Target, a septum formation domain protein from Actinomycetaceae (possibly one domain of it): MSHALRSMLAVGTAAAMGLSLSACSLLPFGNQTHSTSLKVGQCIQLPDDDEVGDITTANCAEEHTGEVYYILTLTQDTLPSRAEIEKLTSDTCDDNFEAYVGSATNETELDVTAMFPTKNSWDKGDRDIVCIVIPAEGKTLTQSVRGSGM

Starting binder, a nanobody numbered sequentially along its chain: QVQLQESGGGLVQAGGSLRLSCAASGRTVRHGAMGWFRQAPGKEREFVATIIGYNGSTYYTDSVKGRFTISRDNAKNTVYLQMNSLKPDDTAVYYCAASRIAFLGNGFYGRPDYWGQGTQVTVSS

The predicted pose of the binder on its target:
Amino acid sequence: MSHALRSMLAVGTAAAMGLSLSACSLLPFGNQTHSTSLKVGQCIQLPDDDEVGDITTANCAEEHTGEVYYILTLTQDTLPSRAEIEKLTSDTCDDNFEAYVGSATNETELDVTAMFPTKNSWDKGDRDIVCIVIPAEGKTLTQSVRGSGM
Amino acid sequence: QVQLQESGGGLVQAGGSLRLSCAASGRTVRHGAMGWFRQAPGKEREFVATIIGYNGSTYYTDSVKGRFTISRDNAKNTVYLQMNSLKPDDTAVYYCAASRIAFLGNGFYGRPDYWGQGTQVTVSS
């Protein structure tokens, strides 16, 4: 059944007015909203494009392309700057990977992706950084990676 | 410790080509995202190209599309930037950069966690 893929874009709005902003002038790309219904341990199918609506969930025992392994809910009143939230997301996901999977990020063929709030999703109440473990390029998973040491 | 080492810069005539290399250590080029930024004299550092580790997707700033190609060699743990049809406006210090994570749904936000030392590219007319 189709679901309403709302305007999950619009990060960066008319952001790049900038003077001297050339170094990251393309930063407004890739505005996304993420589902607040995800929970640690949920297996999912990664979307194929840079616009993300609702995330398709999956049974971990069947083929899937991602697993949620950590969620940090932000409690502050304002959305952090793009640089701040990217760093926070990277630190959060890196720091919590080994405790979930059983191997360090630099010792595994698994990779990590993540979602964080955009301005649009923040204005709608989204506060979640969601860390997602994914298989090596060209592969799928057929089991949970929790405690696997993979 | 992650380290990024660029090579391949130099002086070239307009219309010419160069290939930049970035050898990575302490992480695999198959993870997260890797890319290139450049900084021309008197300007801010700007994004040039990125390659996404988990699916190999590539993205380019508009001014280099069709002329530059980012690629990787997983066995050598190296990312390349093939630069063709070079213009004087491409003159800059080029920096290899890496992010631990390629963020889902946000495209290629090359907000790097790690930077190389830079390599000079000079395009003469």

The site comprised a helical stretch of the target from Arg82 to Asp94, a strand from Asp111 to Met115, and nearby residues including Leu46 and Ile134. The binder's CDR3 spanned helix and strand, with Arg100 facing the acidic end of the helix and Ala102 and Leu104 hydrogen bonding to the strand through their backbones. CDR1 met target residues Glu109 to Asp111, Tyr54 of CDR2 lay against Leu46 and Ile134, and framework Arg72 paired with the target's Glu137.

However plausible they seem, all structures and binding effects here were computed, not measured. Each mutant was built on the best design so far, called the current lead, and compared with it.

## Mutant 1: positions 100 and 101

If tested, R100L/I101L was expected to come out far behind the current lead, the starting design. The binder's Arg100 had formed salt bridges with the target's Asp91 and Asp94, while Ile101 sat among Ser90, Cys93, Val112 and Thr113. The mutant could not be placed reliably on the target. Leucine cannot pair with a carboxylate and branches differently from isoleucine, so either replacement could have contributed.

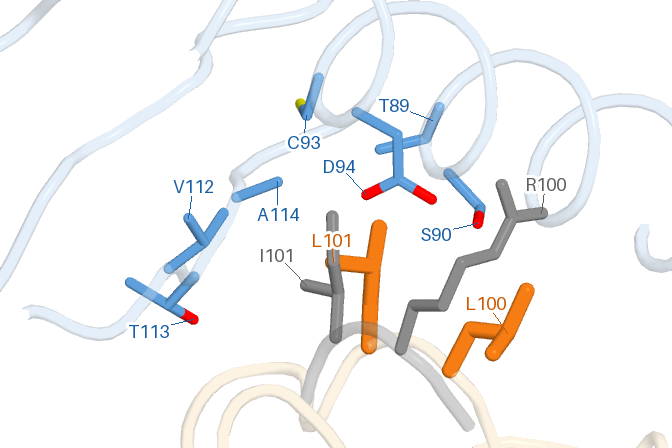
R100L/I101L near target residues Ser90, Cys93, Asp94 and Val112, with old side chains gray, new ones orange and the target's residues blue. In every panel, a dashed line is a polar contact in that particular model; the discussion ignores those that don't recur across predictions.

## Mutant 2: positions 100 and 109

When R100G/Y109K was introduced into the current lead, predicted binding declined steeply, and no dependable binding geometry emerged. Glycine removed the side chain that had paired with the target's aspartates. The binder's Tyr109 had only grazed the target's Arg82, and lysine there might have brought like charges together. The two effects could not be separated.

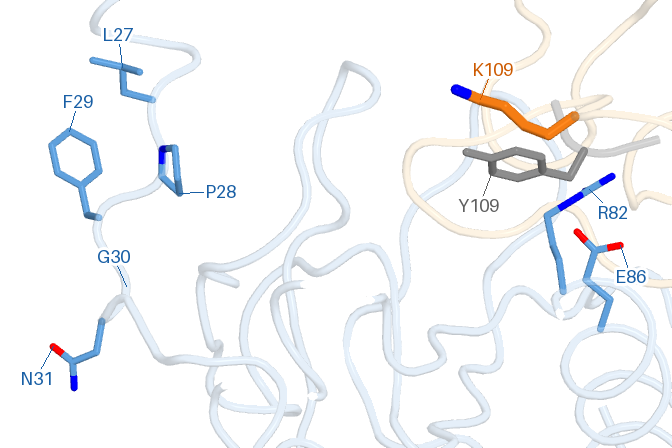
Y109K with target residues Phe29, Arg82 and Glu86.

## Mutant 3: positions 106 and 107

Computed affinity after N106S/G107V stood above that of the current lead. In CDR3, Asn106 had rested against the target's Phe116, whereas Ser106 hydrogen bonded to Arg82. Neither glycine nor valine at 107 kept a lasting contact with the target. The small hydroxyl may have suited Arg82, or valine may have restrained the loop, but neither was tried alone. Both replacements were carried forward.

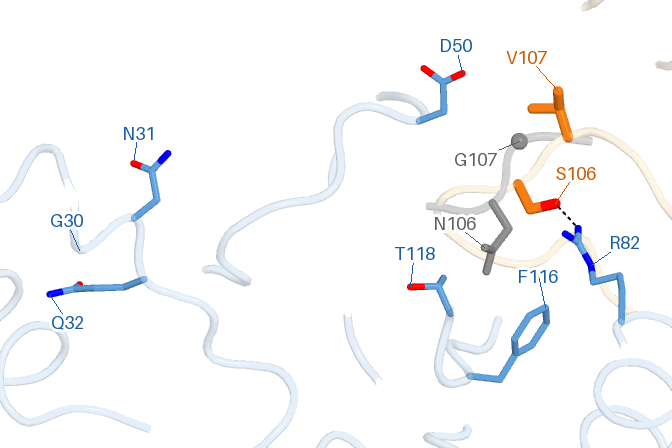
N106S/G107V with target residues Asp50, Arg82 and Phe116.

## Mutant 4: positions 31 and 54

With H31P/Y54S, the modelled binder held the target far less firmly. Its His31 had hydrogen bonded to the backbone of the target's Leu110 and leaned on Asp111, and its Tyr54 had covered Ile134. The mutant's position on the target was uncertain. Proline offers no hydrogen bond donor and serine little nonpolar surface, so either could have been costly.

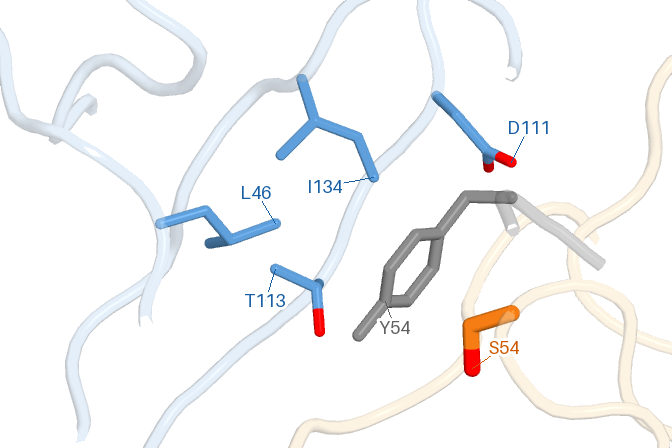
Y54S with target residues Leu46, Asp111, Thr113 and Ile134.

## Mutant 5: positions 105 and 111

As a variant of the current lead, G105A/R111S was predicted to be about equally effective. Binder residue 105 only brushed the target's Asp50, whether glycine or alanine. Ser111 gave up the contact Arg111 had with the target's Ala83, but hydrogen bonded through its backbone to Glu86, and the binder's Val107 settled against Asp50. Gains and losses may have cancelled, and neither replacement was kept.

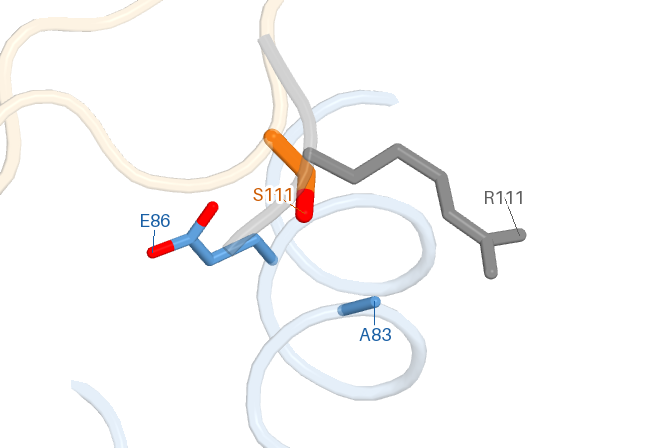
R111S with target residues Ala83 and Glu86.

## Mutant 6: position 54

As for Y54S alone, the binder ended up binding far worse in the prediction. The tyrosine ring had lain on the target's Ile134, and with serine no trustworthy complex was obtained. This replacement was therefore damaging even without Pro31. The likely reason was that a short polar side chain could not cover this hydrophobic patch.

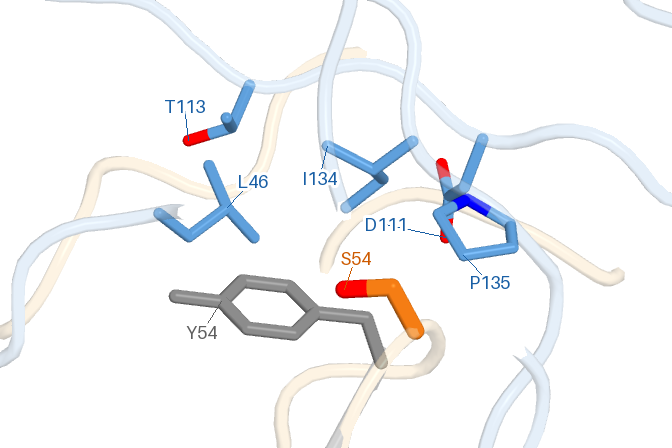
Y54S with target residues Leu46, Ile134 and Pro135.

## Mutant 7: positions 54 and 104

If tested, Y54F/L104V was expected to fall well behind the current lead. The binder's Phe54 retained the target's Ile134 and also reached Leu46. Val104 kept Pro47, Thr113, Met115 and the backbone pairing with Ala114, even adding a hydrogen bond to Thr113, but lost Leu46. These modest shifts did not explain so large a drop, which could have involved the missing tyrosine hydroxyl, the shorter valine or both.

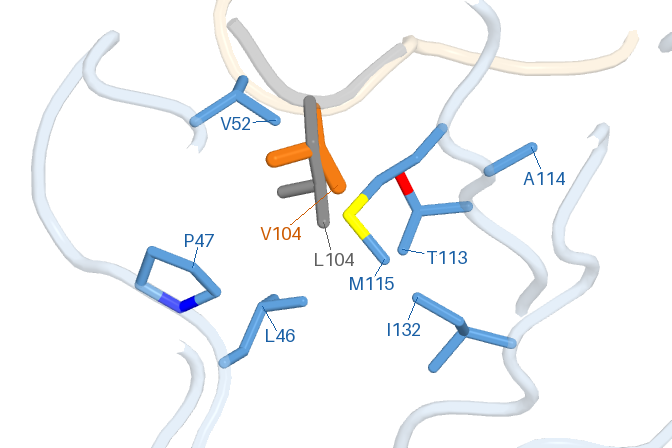
L104V with target residues Leu46, Pro47, Thr113, Ala114 and Met115.

## Mutant 8: positions 100 and 109

When R100G/Y109R entered the current lead, modelled binding fell sharply. The binder's Tyr109 had made no persistent contact, while Arg100 had lain along the target's Ser90 and paired with Asp91 and Asp94. The mutant found no convincing placement. An arginine at 109 apparently could not make up for the one removed at 100, although it may also have done harm itself.

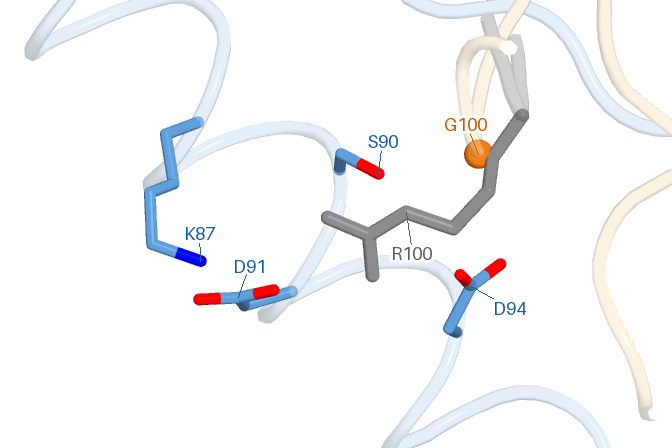
R100G with target residues Lys87, Ser90, Asp91 and Asp94.

## Mutant 9: position 102

Predicted affinity after A102W stood far below that of the current lead. Tryptophan kept alanine's backbone hydrogen bond to the target's Thr113 and laid its ring against that residue. However, the binder's His31 and Gly32 lost their hydrogen bonds to Leu110 and Asp111, respectively. New bonds from His31 to Asp111 and from framework Asn74 to the target's Glu137 did not appear to compensate. The bulky ring probably disturbed how CDR1 sat on the strand.

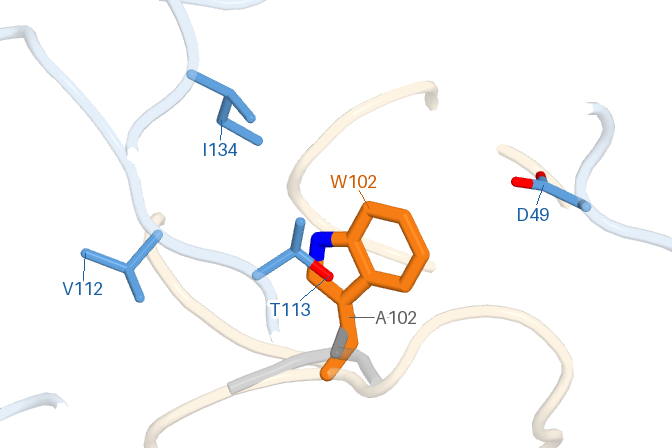
A102W with target residues Val112, Thr113 and Ile134.

## Mutant 10: positions 30 and 109

With R30K/Y109V, the binder was computed to hold the target about as firmly as before. Lys30 preserved arginine's salt bridge with the target's Glu109, and the binder's His31 gained a hydrogen bond to that glutamate's backbone. Val109, like the tyrosine, had no regular partner on the target. Either positive side chain seemed adequate at 30, but the current lead stayed unchanged.

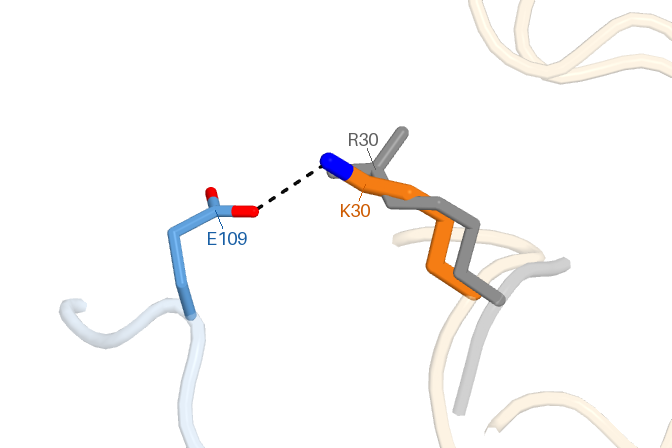
R30K with the target's Glu109.

## Mutant 11: position 111

As a variant of the current lead, R111N was a stronger predicted binder. Asn111 of CDR3 kept arginine's contact with the target's Ala83 and added a hydrogen bond to Glu86. The earlier Ser111 had reached Glu86 but lost Ala83, so a mid-sized amide may have been the right length to engage both. This replacement joined Ser106 and Val107 in the current lead.

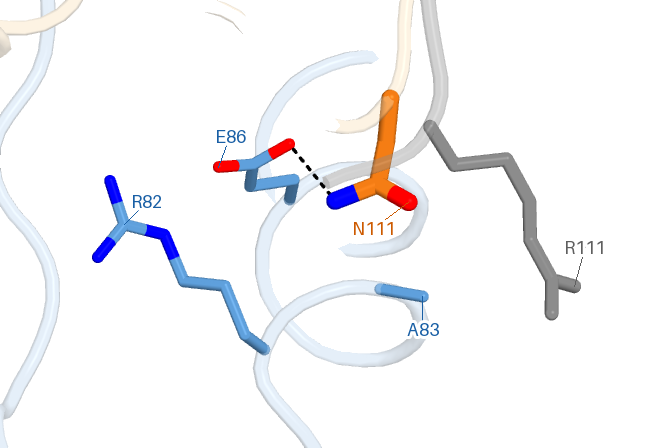
R111N with target residues Arg82, Ala83 and Glu86.

## Mutant 12: position 55

As for N55Y, the modelled binder ended up binding much worse. Asn55 of CDR2 had merely skimmed the target's Glu137. Tyr55 instead met Leu46, Asp48 and Asp49, hydrogen bonding to the Leu46 backbone, and the whole binder shifted. Its Arg27 gained a salt bridge with Asp94 and its Arg30 a hydrogen bond to Thr108, but His31 and Gly32 lost their bonds to Leu110 and Asp111. The new contacts seemingly came at the price of a better original fit.

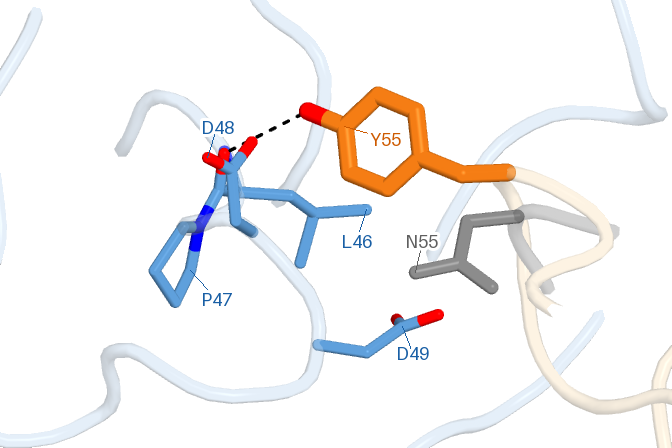
N55Y with target residues Leu46, Pro47, Asp48 and Asp49, the old binder laid onto the new pose.

## Mutant 13: positions 52 and 103

If tested, I52L/F103Y was expected to trail the current lead by a wide margin. Binder residue 52 made no sustained target contact in either form. Tyr103 kept phenylalanine's contacts with the target's Glu86, Thr89 and Phe116, added Ala114, and hydrogen bonded to Ser90 and the Glu86 backbone. The contacts did not account for the loss. Burying a hydroxyl or reshaping CDR2 might have been costly, but neither replacement was isolated.

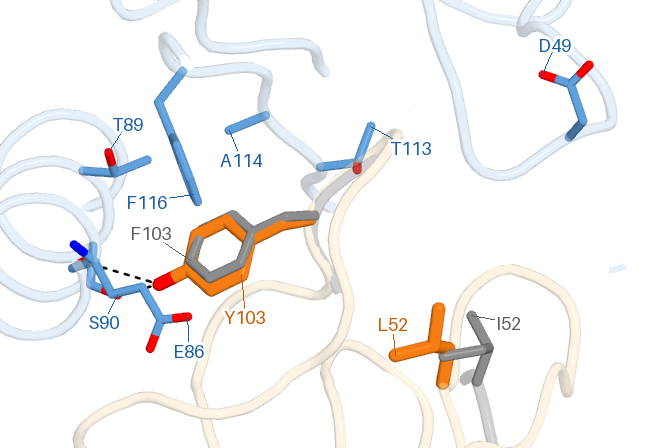
I52L/F103Y with target residues Glu86, Thr89, Ser90, Ala114 and Phe116.

## Mutant 14: position 100

When R100K was introduced into the current lead, predicted binding declined greatly. Lysine kept the salt bridge with the target's Asp91, but only touched Asp94 and no longer lay along Ser90. Positive charge alone thus seemed insufficient. Arginine's broad guanidinium group probably spanned the aspartates as lysine's amine could not, a reading consistent with the leucine and glycine mutants.

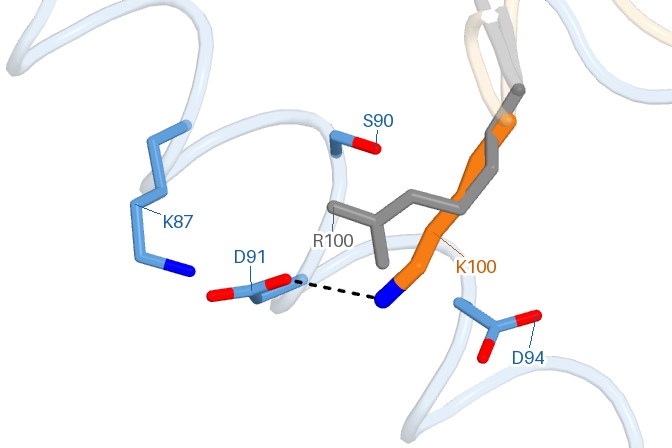
R100K with target residues Ser90, Asp91 and Asp94.

## Mutant 15: position 102

Computed affinity after A102Y stood well below that of the current lead. Tyr102 kept the backbone hydrogen bond to the target's Thr113, pressed against that residue and paired with the Ala114 backbone, while the binder's Gly110 gained a bond to Glu86. These gains left the decline unexplained. Together with A102W, the result suggested that a large ring was hard to accommodate beside the strand.

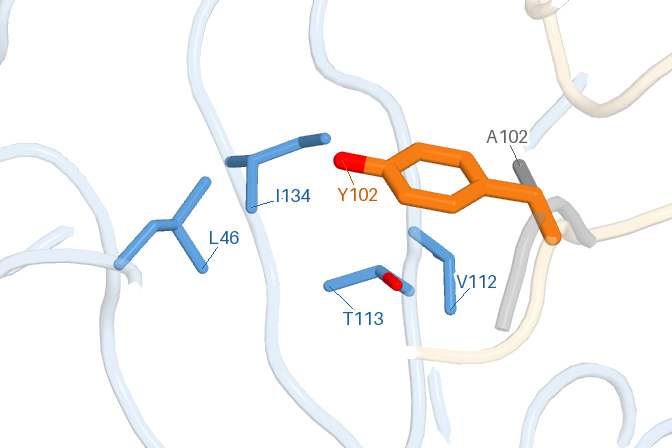
A102Y with target residues Leu46, Val112, Thr113 and Ile134.

## Mutant 16: positions 52 and 104

With I52V/L104R, the binder was predicted to hold the target much less firmly. Val52, like isoleucine, had no stable target contact. Leu104 had nestled among the target's Leu46, Pro47, Thr113 and Met115 and hydrogen bonded along the strand. Arg104 lost all of this and bonded only to the Asp49 backbone. A charged side chain likely suited this largely nonpolar pocket poorly, though Val52 may have contributed.

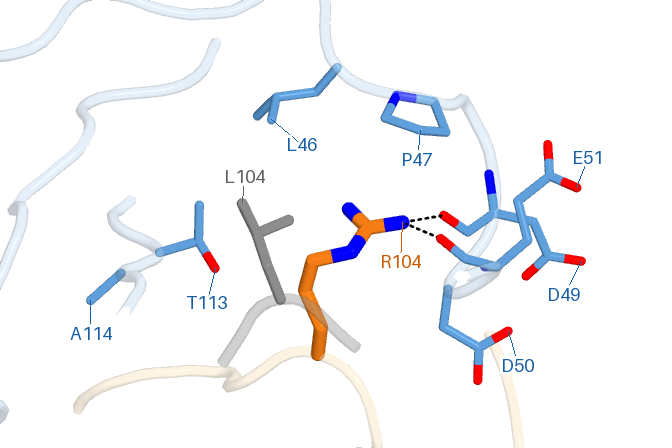
I52V/L104R with target residues Leu46, Pro47, Asp49, Thr113 and Ala114.

## What the target wanted

The best design was mutant 11, carrying N106S/G107V/R111N. It was predicted to bind far better than the start, through a confidently modelled interface, although the bond from its Ser106 to the target's Arg82 was not evident in the final complex.

Final sequence: QVQLQESGGGLVQAGGSLRLSCAASGRTVRHGAMGWFRQAPGKEREFVATIIGYNGSTYYTDSVKGRFTISRDNAKNTVYLQMNSLKPDDTAVYYCAASRIAFLGSVFYGNPDYWGQGTQVTVSS

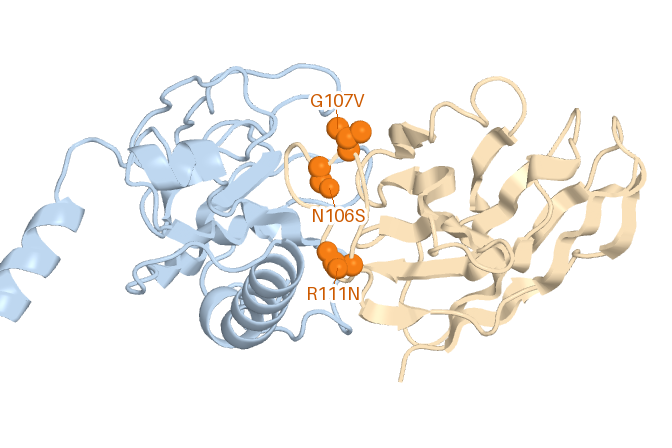
The whole final complex, with the target pale blue, the binder pale orange and the side chains that differ from the start as orange spheres.

Along the target's helix, the predictions favored arginine at binder position 100 for Asp91 and Asp94, and asparagine at 111 for Ala83 and Glu86. Ser106 and Val107 were favored as a pair. Between helix and strand, and on toward Leu46, they favored keeping the hydrophobic Ile101, Phe103 and Leu104, though replacements there were only tried in combination. Position 102 did best as a small alanine, its backbone bonded to the target's Thr113.

Outside CDR3, the predictions favored tyrosine at 54 over the target's Leu46 and Ile134, a positive side chain at 30 facing Glu109, and His31 and Gly32 seated against Leu110 and Asp111. The salt bridge from the binder's Arg72 to Glu137 remained but was never probed.

The changes to avoid, by these predictions, were loss of arginine at 100 even to lysine, serine at 54, large rings at 55 or 102, and probably charge at 104. Added contacts were no guarantee of better computed binding, especially when they displaced CDR1 from the target's strand.